User: The target is a DUF885 domain-containing protein from Myxococcia, possibly just one domain of it.

Target sequence: MMHLLPQPGEPLRDYRDRILPLAQTAIAPQRARVARMRDDFAALDAHQRAALDGAVQDAARAIQDRVTNGLLSGELRPATFKPMTGVAVARDVLDIVDRGNTRFLSSLTPDQRTRLASHRFDFADYLVFSARWEDALGVRDSAAPR

Starting minibinder: SSMSDSETMLALVIRAIIAIAEAREKGKPLTEEELQELMDILDEMLDLIPKEDKEEAEKIIEKLKEFIKRILGK

This is the structural model for those sequences.
């Protein structure tokens, strides 16, 4: 059985290093799918595609900031992580996604929104698989060496 | 031998993320069984929540279930 759970006493960094490649491998085909979907958005002009990408970047940064703040405060560390914290993070992520979706869709005409819906576009799906999540669980640019 | 509730919750969150990514790799909507597995993970999360927080957590978990069904079920 694949060991997706942290082992007793496993440092968070070691757990991240073994799980992150698995997560990246799992999402790589989905990144290609959403990239093709973005290229197929004939209903959006270049300005609106940039607005989509900006909304995605802003949402992804807000989620990363939420996670980073939780790590710095101790909230998201295994030793102090409380079960309700996981639920609260999920709520905050859902709020961030909803705000990004609302901002992007508000930049479109009703006809454009209808055409995106007919192509089964979903902002949350696009965000999950198009954003760069390489820093999601790790500290890559800090002064803390491995 | 057993993980703390906090470690278990963190592992469930990570497992759900990986399961979502793996399910989407197939390029199809989730099957009923795959969707139920994700719902079961969310119910396990709820079981870990202290009694005084359960009502609030249920509301949030229900929103998360709706979110997952929307992006992965159809």
């Amino acid at each position: 059985m694949m060991h997706l759970l942290p082992q007793p006493g496993e440092p968070l960094r070691d757990y991240r290093d073994r799980i992150l490649p698995l997560a990246q491998t799992a999402i790589a085909p989905q990144r290609a799918r959403v990239a093709r979907m973005r290229d197929d958005f004939a209903a959006l002009d270049a300005h609106q595609r940039a607005a989509l990408d900006g909304a995605v970047q802003d949402a992804a940064r807000a989620i990363q900031d939420r996670v980073t703040n939780g790590l710095l405060s101790g909230e998201l560390r295994p030793a102090t992580f409380k079960p309700m914290t996981g639920v609260a993070v999920a709520r905050d992520v859902l709020d961030i996604v909803d705000r990004g979706n609302t901002r992007f869709l508000s930049s479109l005409t009703p006809d454009q929104r209808t055409r995106l819906a007919s192509h089964r576009f979903d902002f949350a799906d696009y965000l999950v698989f198009s954003a760069r999540w390489e820093d999601a669980l790790g500290v890559r640019d800090s002064a803390a060496p491995r | 031998s057993s993980m703390s509730d906090s470690e278990t919750m963190l592992a469930l969150v990570i497992r759900a993320i990986i399961a979502i990514a793996e399910a989407r790799e197939k390029g199809k909507p989730l099957t009923e069984e795959e969707l139920q597995e994700l719902m079961d993970i969310l119910d396990e999360m709820l079981d870990l929540i202290p009694k005084e927080d359960k009502e609030e957590a249920e509301k949030i978990i229900e929103k998360l279930k709706e979110f997952i069904k929307r992006i992965l079920g159809k």

What is the site like?

Advisor: It is mostly helical, bordered by loops and the target's N-terminus, and mixes hydrophobic and charged side chains. The 74-residue, three-helix binder starts without a reliable pose on it. Every structure and change in binding here is computed, not measured.

User: Assume S6K/K26G were introduced into the binder. Is binding predicted to drop?

Advisor: Yes, it is predicted to drop. Both positions are in helix 1. Glycine can destabilize a helix, but with no dependable pose before or after, contacts cannot explain the result. The starting design remains the current lead.

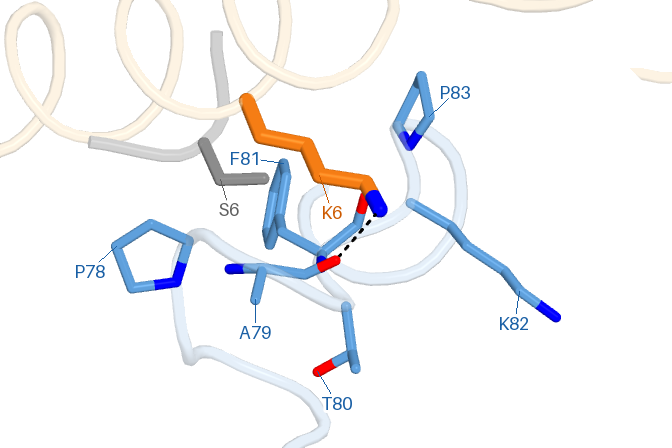
S6K near target F81, K82 and P83, with the old side chain gray, the new one orange and target residues blue. Dashes in these pictures mark polar contacts in a single prediction; the text counts only contacts that most of the models share.

User: True or false: I18V/I49L strengthens binding.

Advisor: False; predicted binding is essentially unchanged. These are conservative hydrophobic swaps, in helix 1 and the loop after helix 2. The pose stays uncertain, and neither is kept.

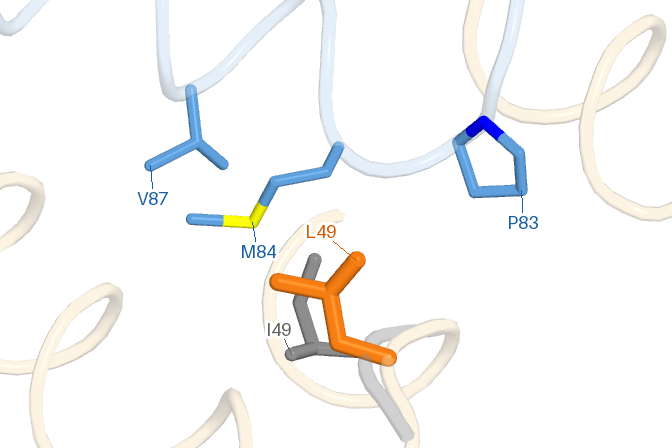
I49L near target P83, M84 and V87, with the old binder laid onto the new pose.

User: Could S6E cost the binder some of its grip?

Advisor: No, the modelled grip stays about as before. Helix 1 gains a negative charge, but there is still no trustworthy pose to interpret. S6 stays.

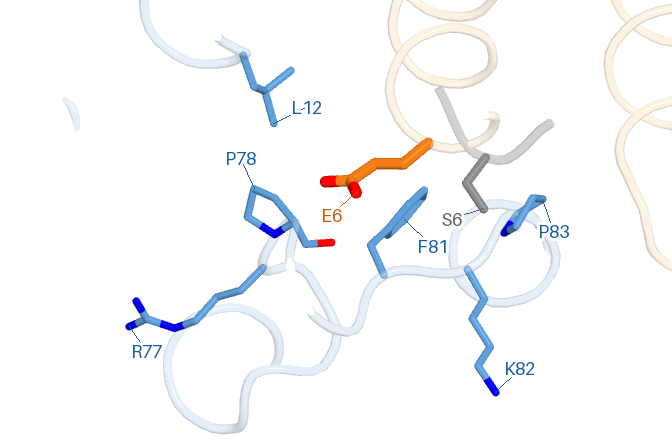
S6E near target R77, F81, K82 and P83.

User: True or false: K63R/I71V would cost the binder some binding.

Advisor: False; it is predicted to gain a great deal. A well-defined pose appears, with both helix 3 residues on the target. R63 lies against target L94 and forms salt bridges with D95 and D98, while V71 nestles against target A124, D125 and V128. Arginine's broad charged tip may suit the paired aspartates, and valine a tight space, though their effects cannot be separated. This becomes the current lead.

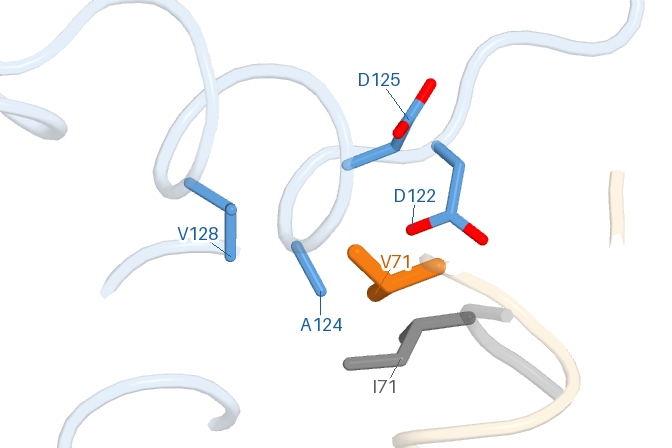
I71V near target D122, A124, D125 and V128.

User: Assume D5N/R63K were introduced. Is binding predicted to drop?

Advisor: Yes, it is predicted to drop sharply, and the pose becomes unreliable. In the current lead, D5 of helix 1 only grazes target P83, whereas R63 bridges target D95 and D98. That makes the loss of arginine the likelier cause, although both changed together. The mutant is set aside.

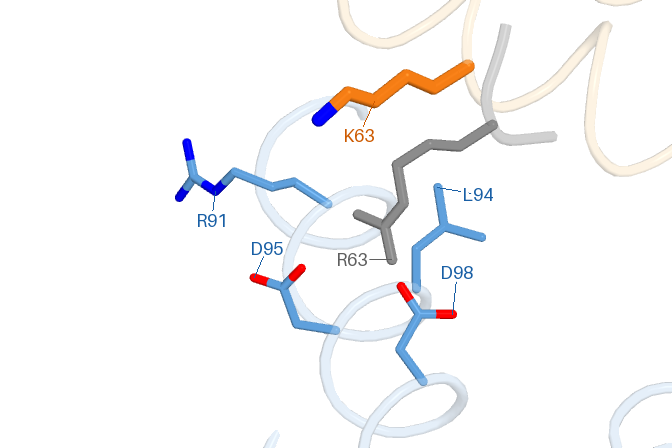
R63K near target R91, L94, D95 and D98.

User: True or false: E25Y/V71Y strengthens binding.

Advisor: False; predicted binding gets much weaker. In the current lead, E25 of helix 1 touches target T25, and V71 fits against target A124, D125 and V128. The mutant has no credible pose. Tyrosine may be too bulky for valine's place, but either mutation could be responsible, and neither is kept.

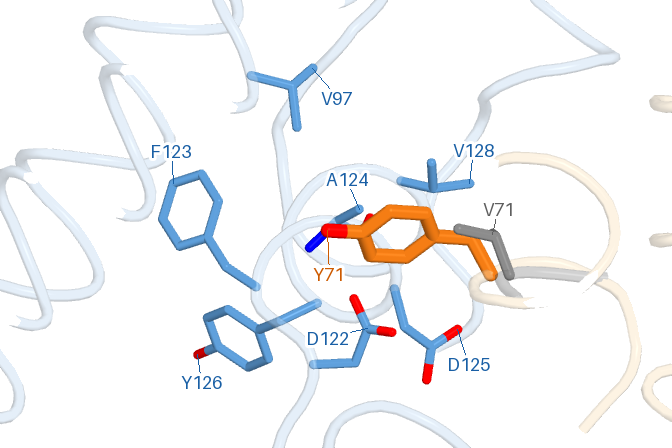
V71Y near target A124, D125 and V128, with the mutant laid onto the earlier design's pose.

User: Could V13I/I14K cost the binder some of its grip?

Advisor: No, the modelled grip tightens. In helix 1, V13 has no consistent contact, but the longer I13 reaches target L4. Position 14 trades target L4 and I19 for M1, and binder L10 picks up target L5. The pair seems to fit the target's hydrophobic N-terminus better, and both enter the current lead.

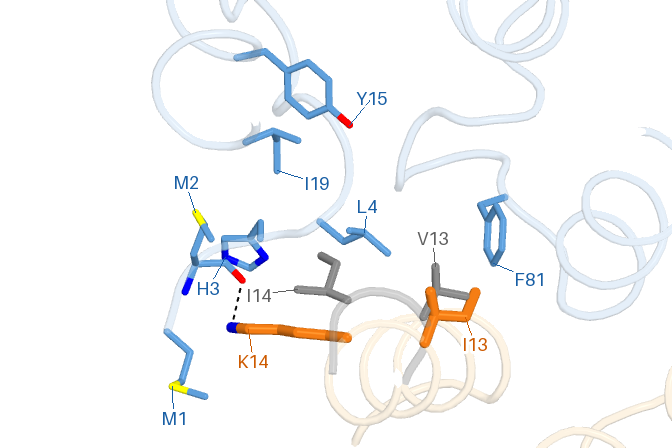
V13I/I14K near target M1, M2, L4 and I19.

User: True or false: S6I/L48M would cost the binder some binding.

Advisor: True, some binding is predicted to be lost. S6 rests on target F81 and hydrogen-bonds to its backbone; isoleucine lacks the hydroxyl and makes no lasting contact. In helix 2, M48 meets target P83 more fully than L48 does, but binder R24 leaves target F129. The lost hydrogen bond may outweigh the added packing. The current lead stands.

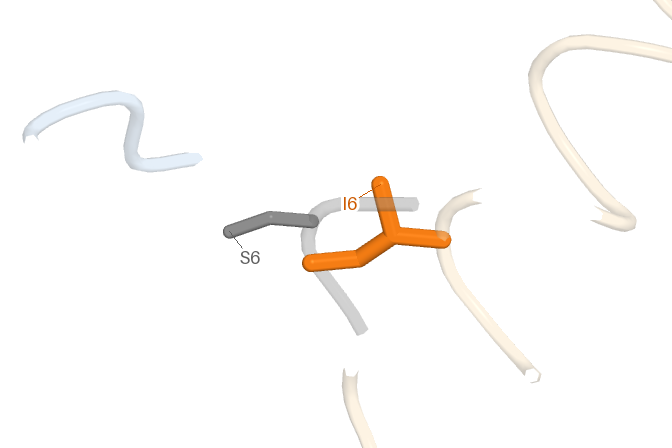
S6I, with the old binder laid onto the new pose and no target residue close enough to draw.

User: Assume I60E were introduced. Is binding predicted to drop?

Advisor: Yes, a steep drop is predicted. Either side chain at this helix 3 position lies against target V87 and R91, while binder L10 shifts from target L5 to P78. Glutamate makes no salt bridge with R91, so it probably puts an uncompensated charge on a hydrophobic contact. I60 stays.

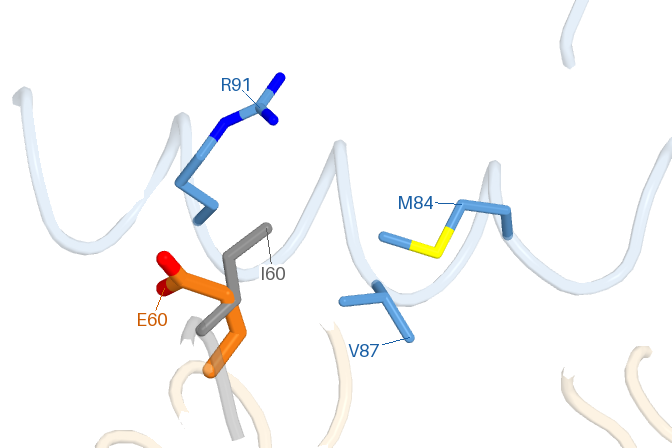
I60E near target M84, V87 and R91.

User: True or false: M9L strengthens binding.

Advisor: False; predicted binding is far weaker. M9 in helix 1 spans target F81 and P83, but leucine reaches only F81. Binder R24 also loses target F129, though binder F67 gains target V97. Methionine's long, unbranched chain seems to fit where leucine cannot, and it is retained.

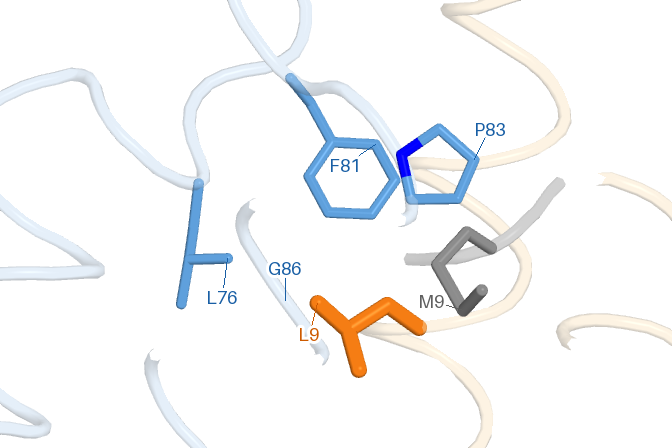
M9L near target L76, F81 and P83.

User: Could A57R/R63F cost the binder some of its grip?

Advisor: Yes, the modelled grip loosens greatly, leaving no reliable pose. Both are in helix 3. The small A57 sits against target M84, where arginine may not fit, and phenylalanine cannot replace R63's salt bridges to target D95 and D98. Either could do the damage, and both are discarded.

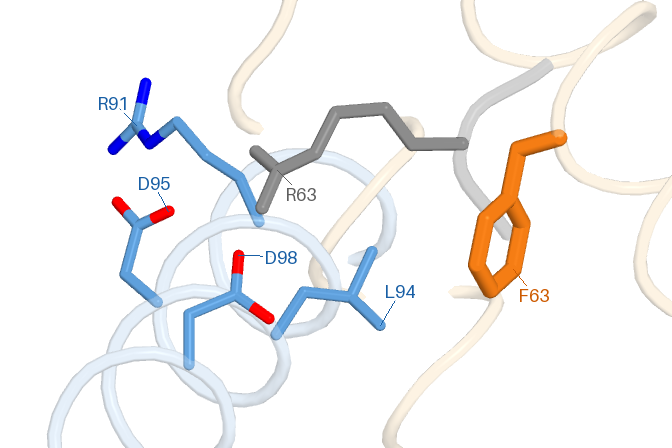
R63F near target L94, D95 and D98, with the mutant laid onto the earlier design's pose.

User: True or false: F67L would cost the binder some binding.

Advisor: True, a loss is predicted. F67 in helix 3 contacts target L94 and A124, whereas leucine keeps only L94. Binder I60 gains target A90, but the larger ring is apparently better at covering this nonpolar patch. F67 stays.

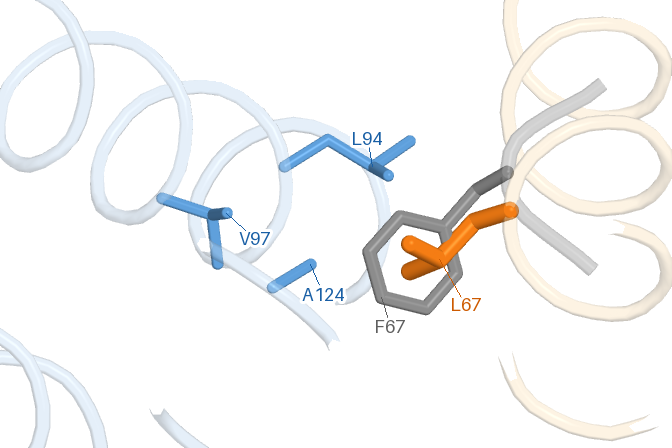
F67L near target L94, V97 and A124.

User: Assume R24D/D53W were introduced. Is binding predicted to drop?

Advisor: Yes, it is predicted to fall a long way, with no clear pose left. R24 in helix 1 touches target Q30 and F129 and pairs with D125, despite the nearby positive R33. Aspartate is shorter and could repel D125. In helix 3, tryptophan may crowd target M84, which D53 touches. The blame cannot be divided, and neither is kept.

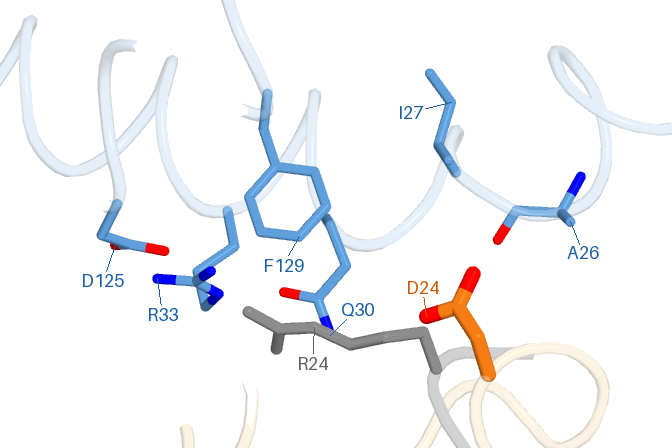
R24D near target Q30, R33, D125 and F129.

User: True or false: M9R strengthens binding.

Advisor: False; predicted binding weakens greatly. Arginine still reaches target F81 and P83, but the pose shifts. Binder S6 loses its hydrogen bond, and binder L10 leaves target L5 and F81, although helix 3 gains target A90 and V97. Taken with M9L, this suggests the position needs both reach and a nonpolar tip. M9 stays.

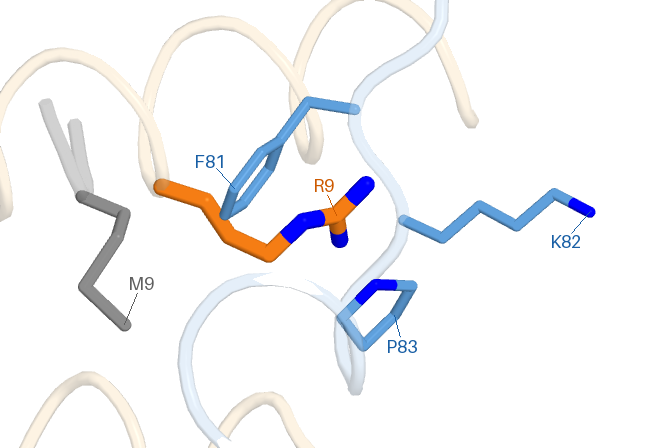
M9R near target F81, K82 and P83.

User: Could K14D/L64Y cost the binder some of its grip?

Advisor: Yes, the modelled grip loosens. Position 14 reverses charge and moves from target M1 to M2. In helix 3, L64 just brushes target A90 and L94, while tyrosine presses against both. The contacts do not explain the loss, and the current lead is unchanged.

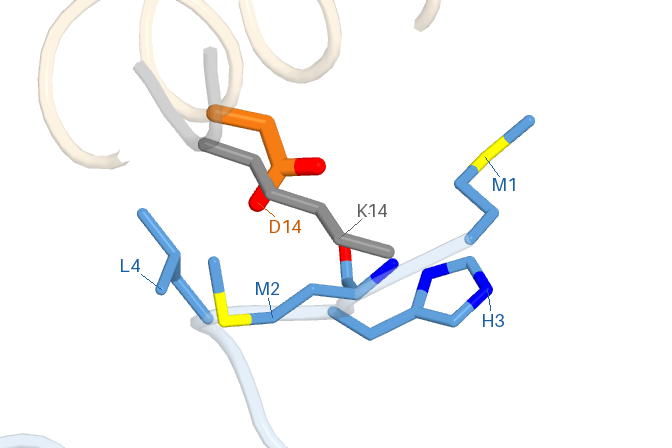
K14D near target M1, M2, H3 and L4.

User: True or false: K14Y/R63K would cost the binder some binding.

Advisor: True, and the predicted loss is large. Y14 gives up target M1 and only skims target Y15. K63 loses the salt bridges to target D95 and D98 and hardly meets L94. As with D5N/R63K, positive charge alone seems a poor substitute for arginine, though R63K again has a partner. Neither is kept.

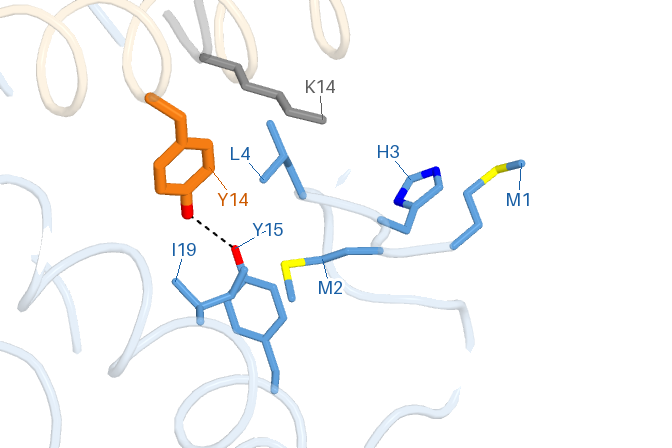
K14Y near target M1, L4, Y15 and I19.

User: Assume L10E/R70G were introduced. Is binding predicted to drop?

Advisor: Yes, it is predicted to drop. L10 in helix 1 touches target L5 and F81, but glutamate holds only L5. In helix 3, glycine removes R70's salt bridge with target D122. Both the hydrophobic contact and the charge pair plausibly matter, and the current lead keeps them.

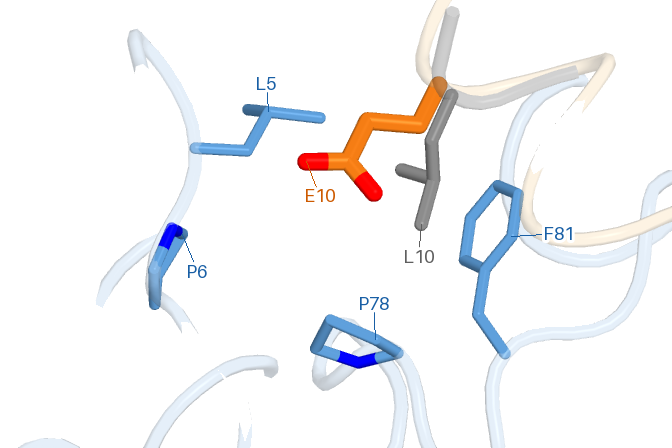
L10E near target L5, P78 and F81.

User: True or false: S6E/K14A strengthens binding.

Advisor: False; predicted binding gets weaker. E6 touches target F81 and P83 but lacks serine's hydrogen bond to the F81 backbone. A14 contacts target L5 instead of M1, and binder I18 gains target L4. S6E alone is neutral in the starting design, but that uncertain pose says little about this one. Either mutation may contribute, and neither is adopted.

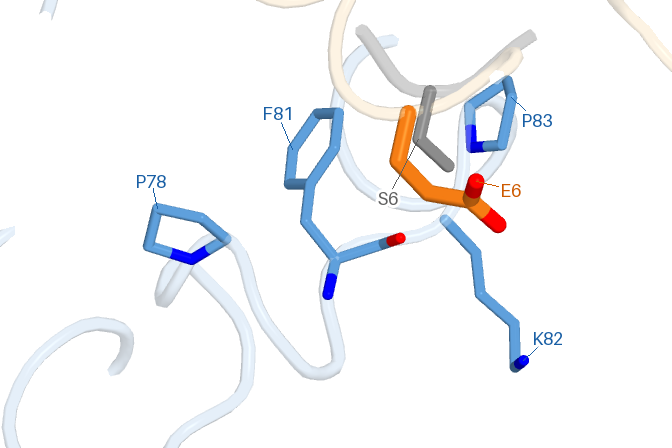
S6E near target P78, F81, K82 and P83.

User: Could L72F cost the binder some of its grip?

Advisor: No, the modelled grip tightens. L72, near the end of helix 3, has no stable target contact, while phenylalanine reaches target V128 and F129. Helix 1 gains too: I20 meets target A26, A21 meets target T25, and R24 hydrogen-bonds to the backbone of target A28. The ring probably fills a hydrophobic gap and helps seat both helices. This becomes the current lead.

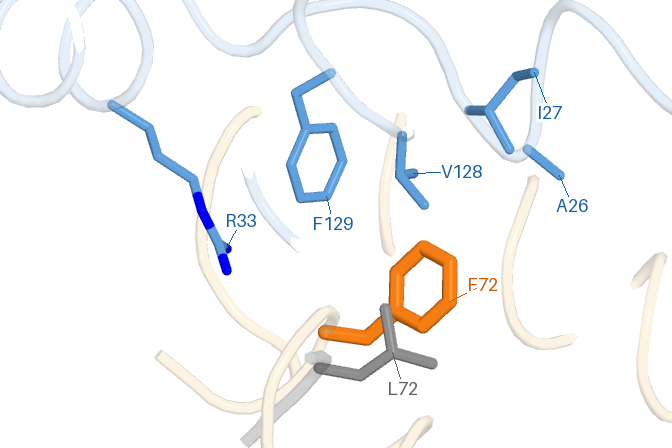
L72F near target A26, I27, V128 and F129.

User: Which design is best overall?

Advisor: The one carrying V13I/I14K/K63R/I71V/L72F. It has a confidently modelled interface and is predicted to bind far better than the start.

Final sequence: SSMSDSETMLALIKRAIIAIAEAREKGKPLTEEELQELMDILDEMLDLIPKEDKEEAEKIIERLKEFIKRVFGK

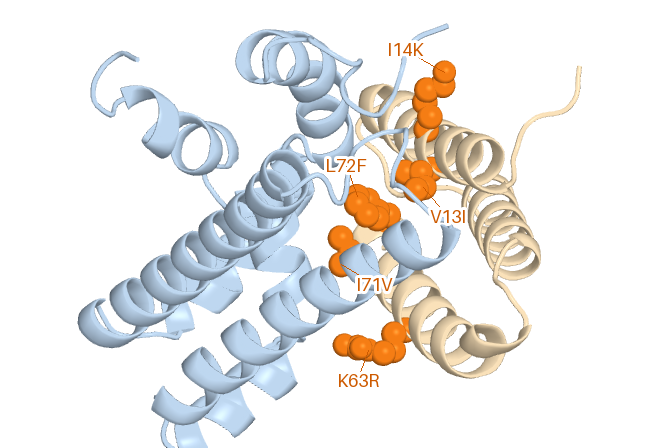
The final complex, with the target pale blue, the binder pale orange and side chains that differ from the start as orange spheres.

User: What does this target want from a binder?

Advisor: The predictions favor a hydrophobic face on helices 1 and 3, edged with polar contacts. Single mutations give the clearest evidence: flexible methionine at binder position 9 for target F81 and P83, nonpolar isoleucine at 60 for target V87 and R91, and phenylalanines at 67 and 72 for target L94 and A124, and V128 and F129, respectively.

Paired mutations suggest arginine at 63 for target D95 and D98, arginine at 70 for target D122, and compact valine at 71 against target A124 and V128. On helix 1, they favor S6 for the target's F81 backbone, L10, I13 and K14 along its N-terminus, and R24 near its A28 and F129.

The predictions argue against charge at 9 or 60 and leucine at 9 or 67. More tentatively, they disfavor bulky side chains at 53, 57 or 71, and replacing the arginines at 24, 63 or 70, even with lysine in the case of 63.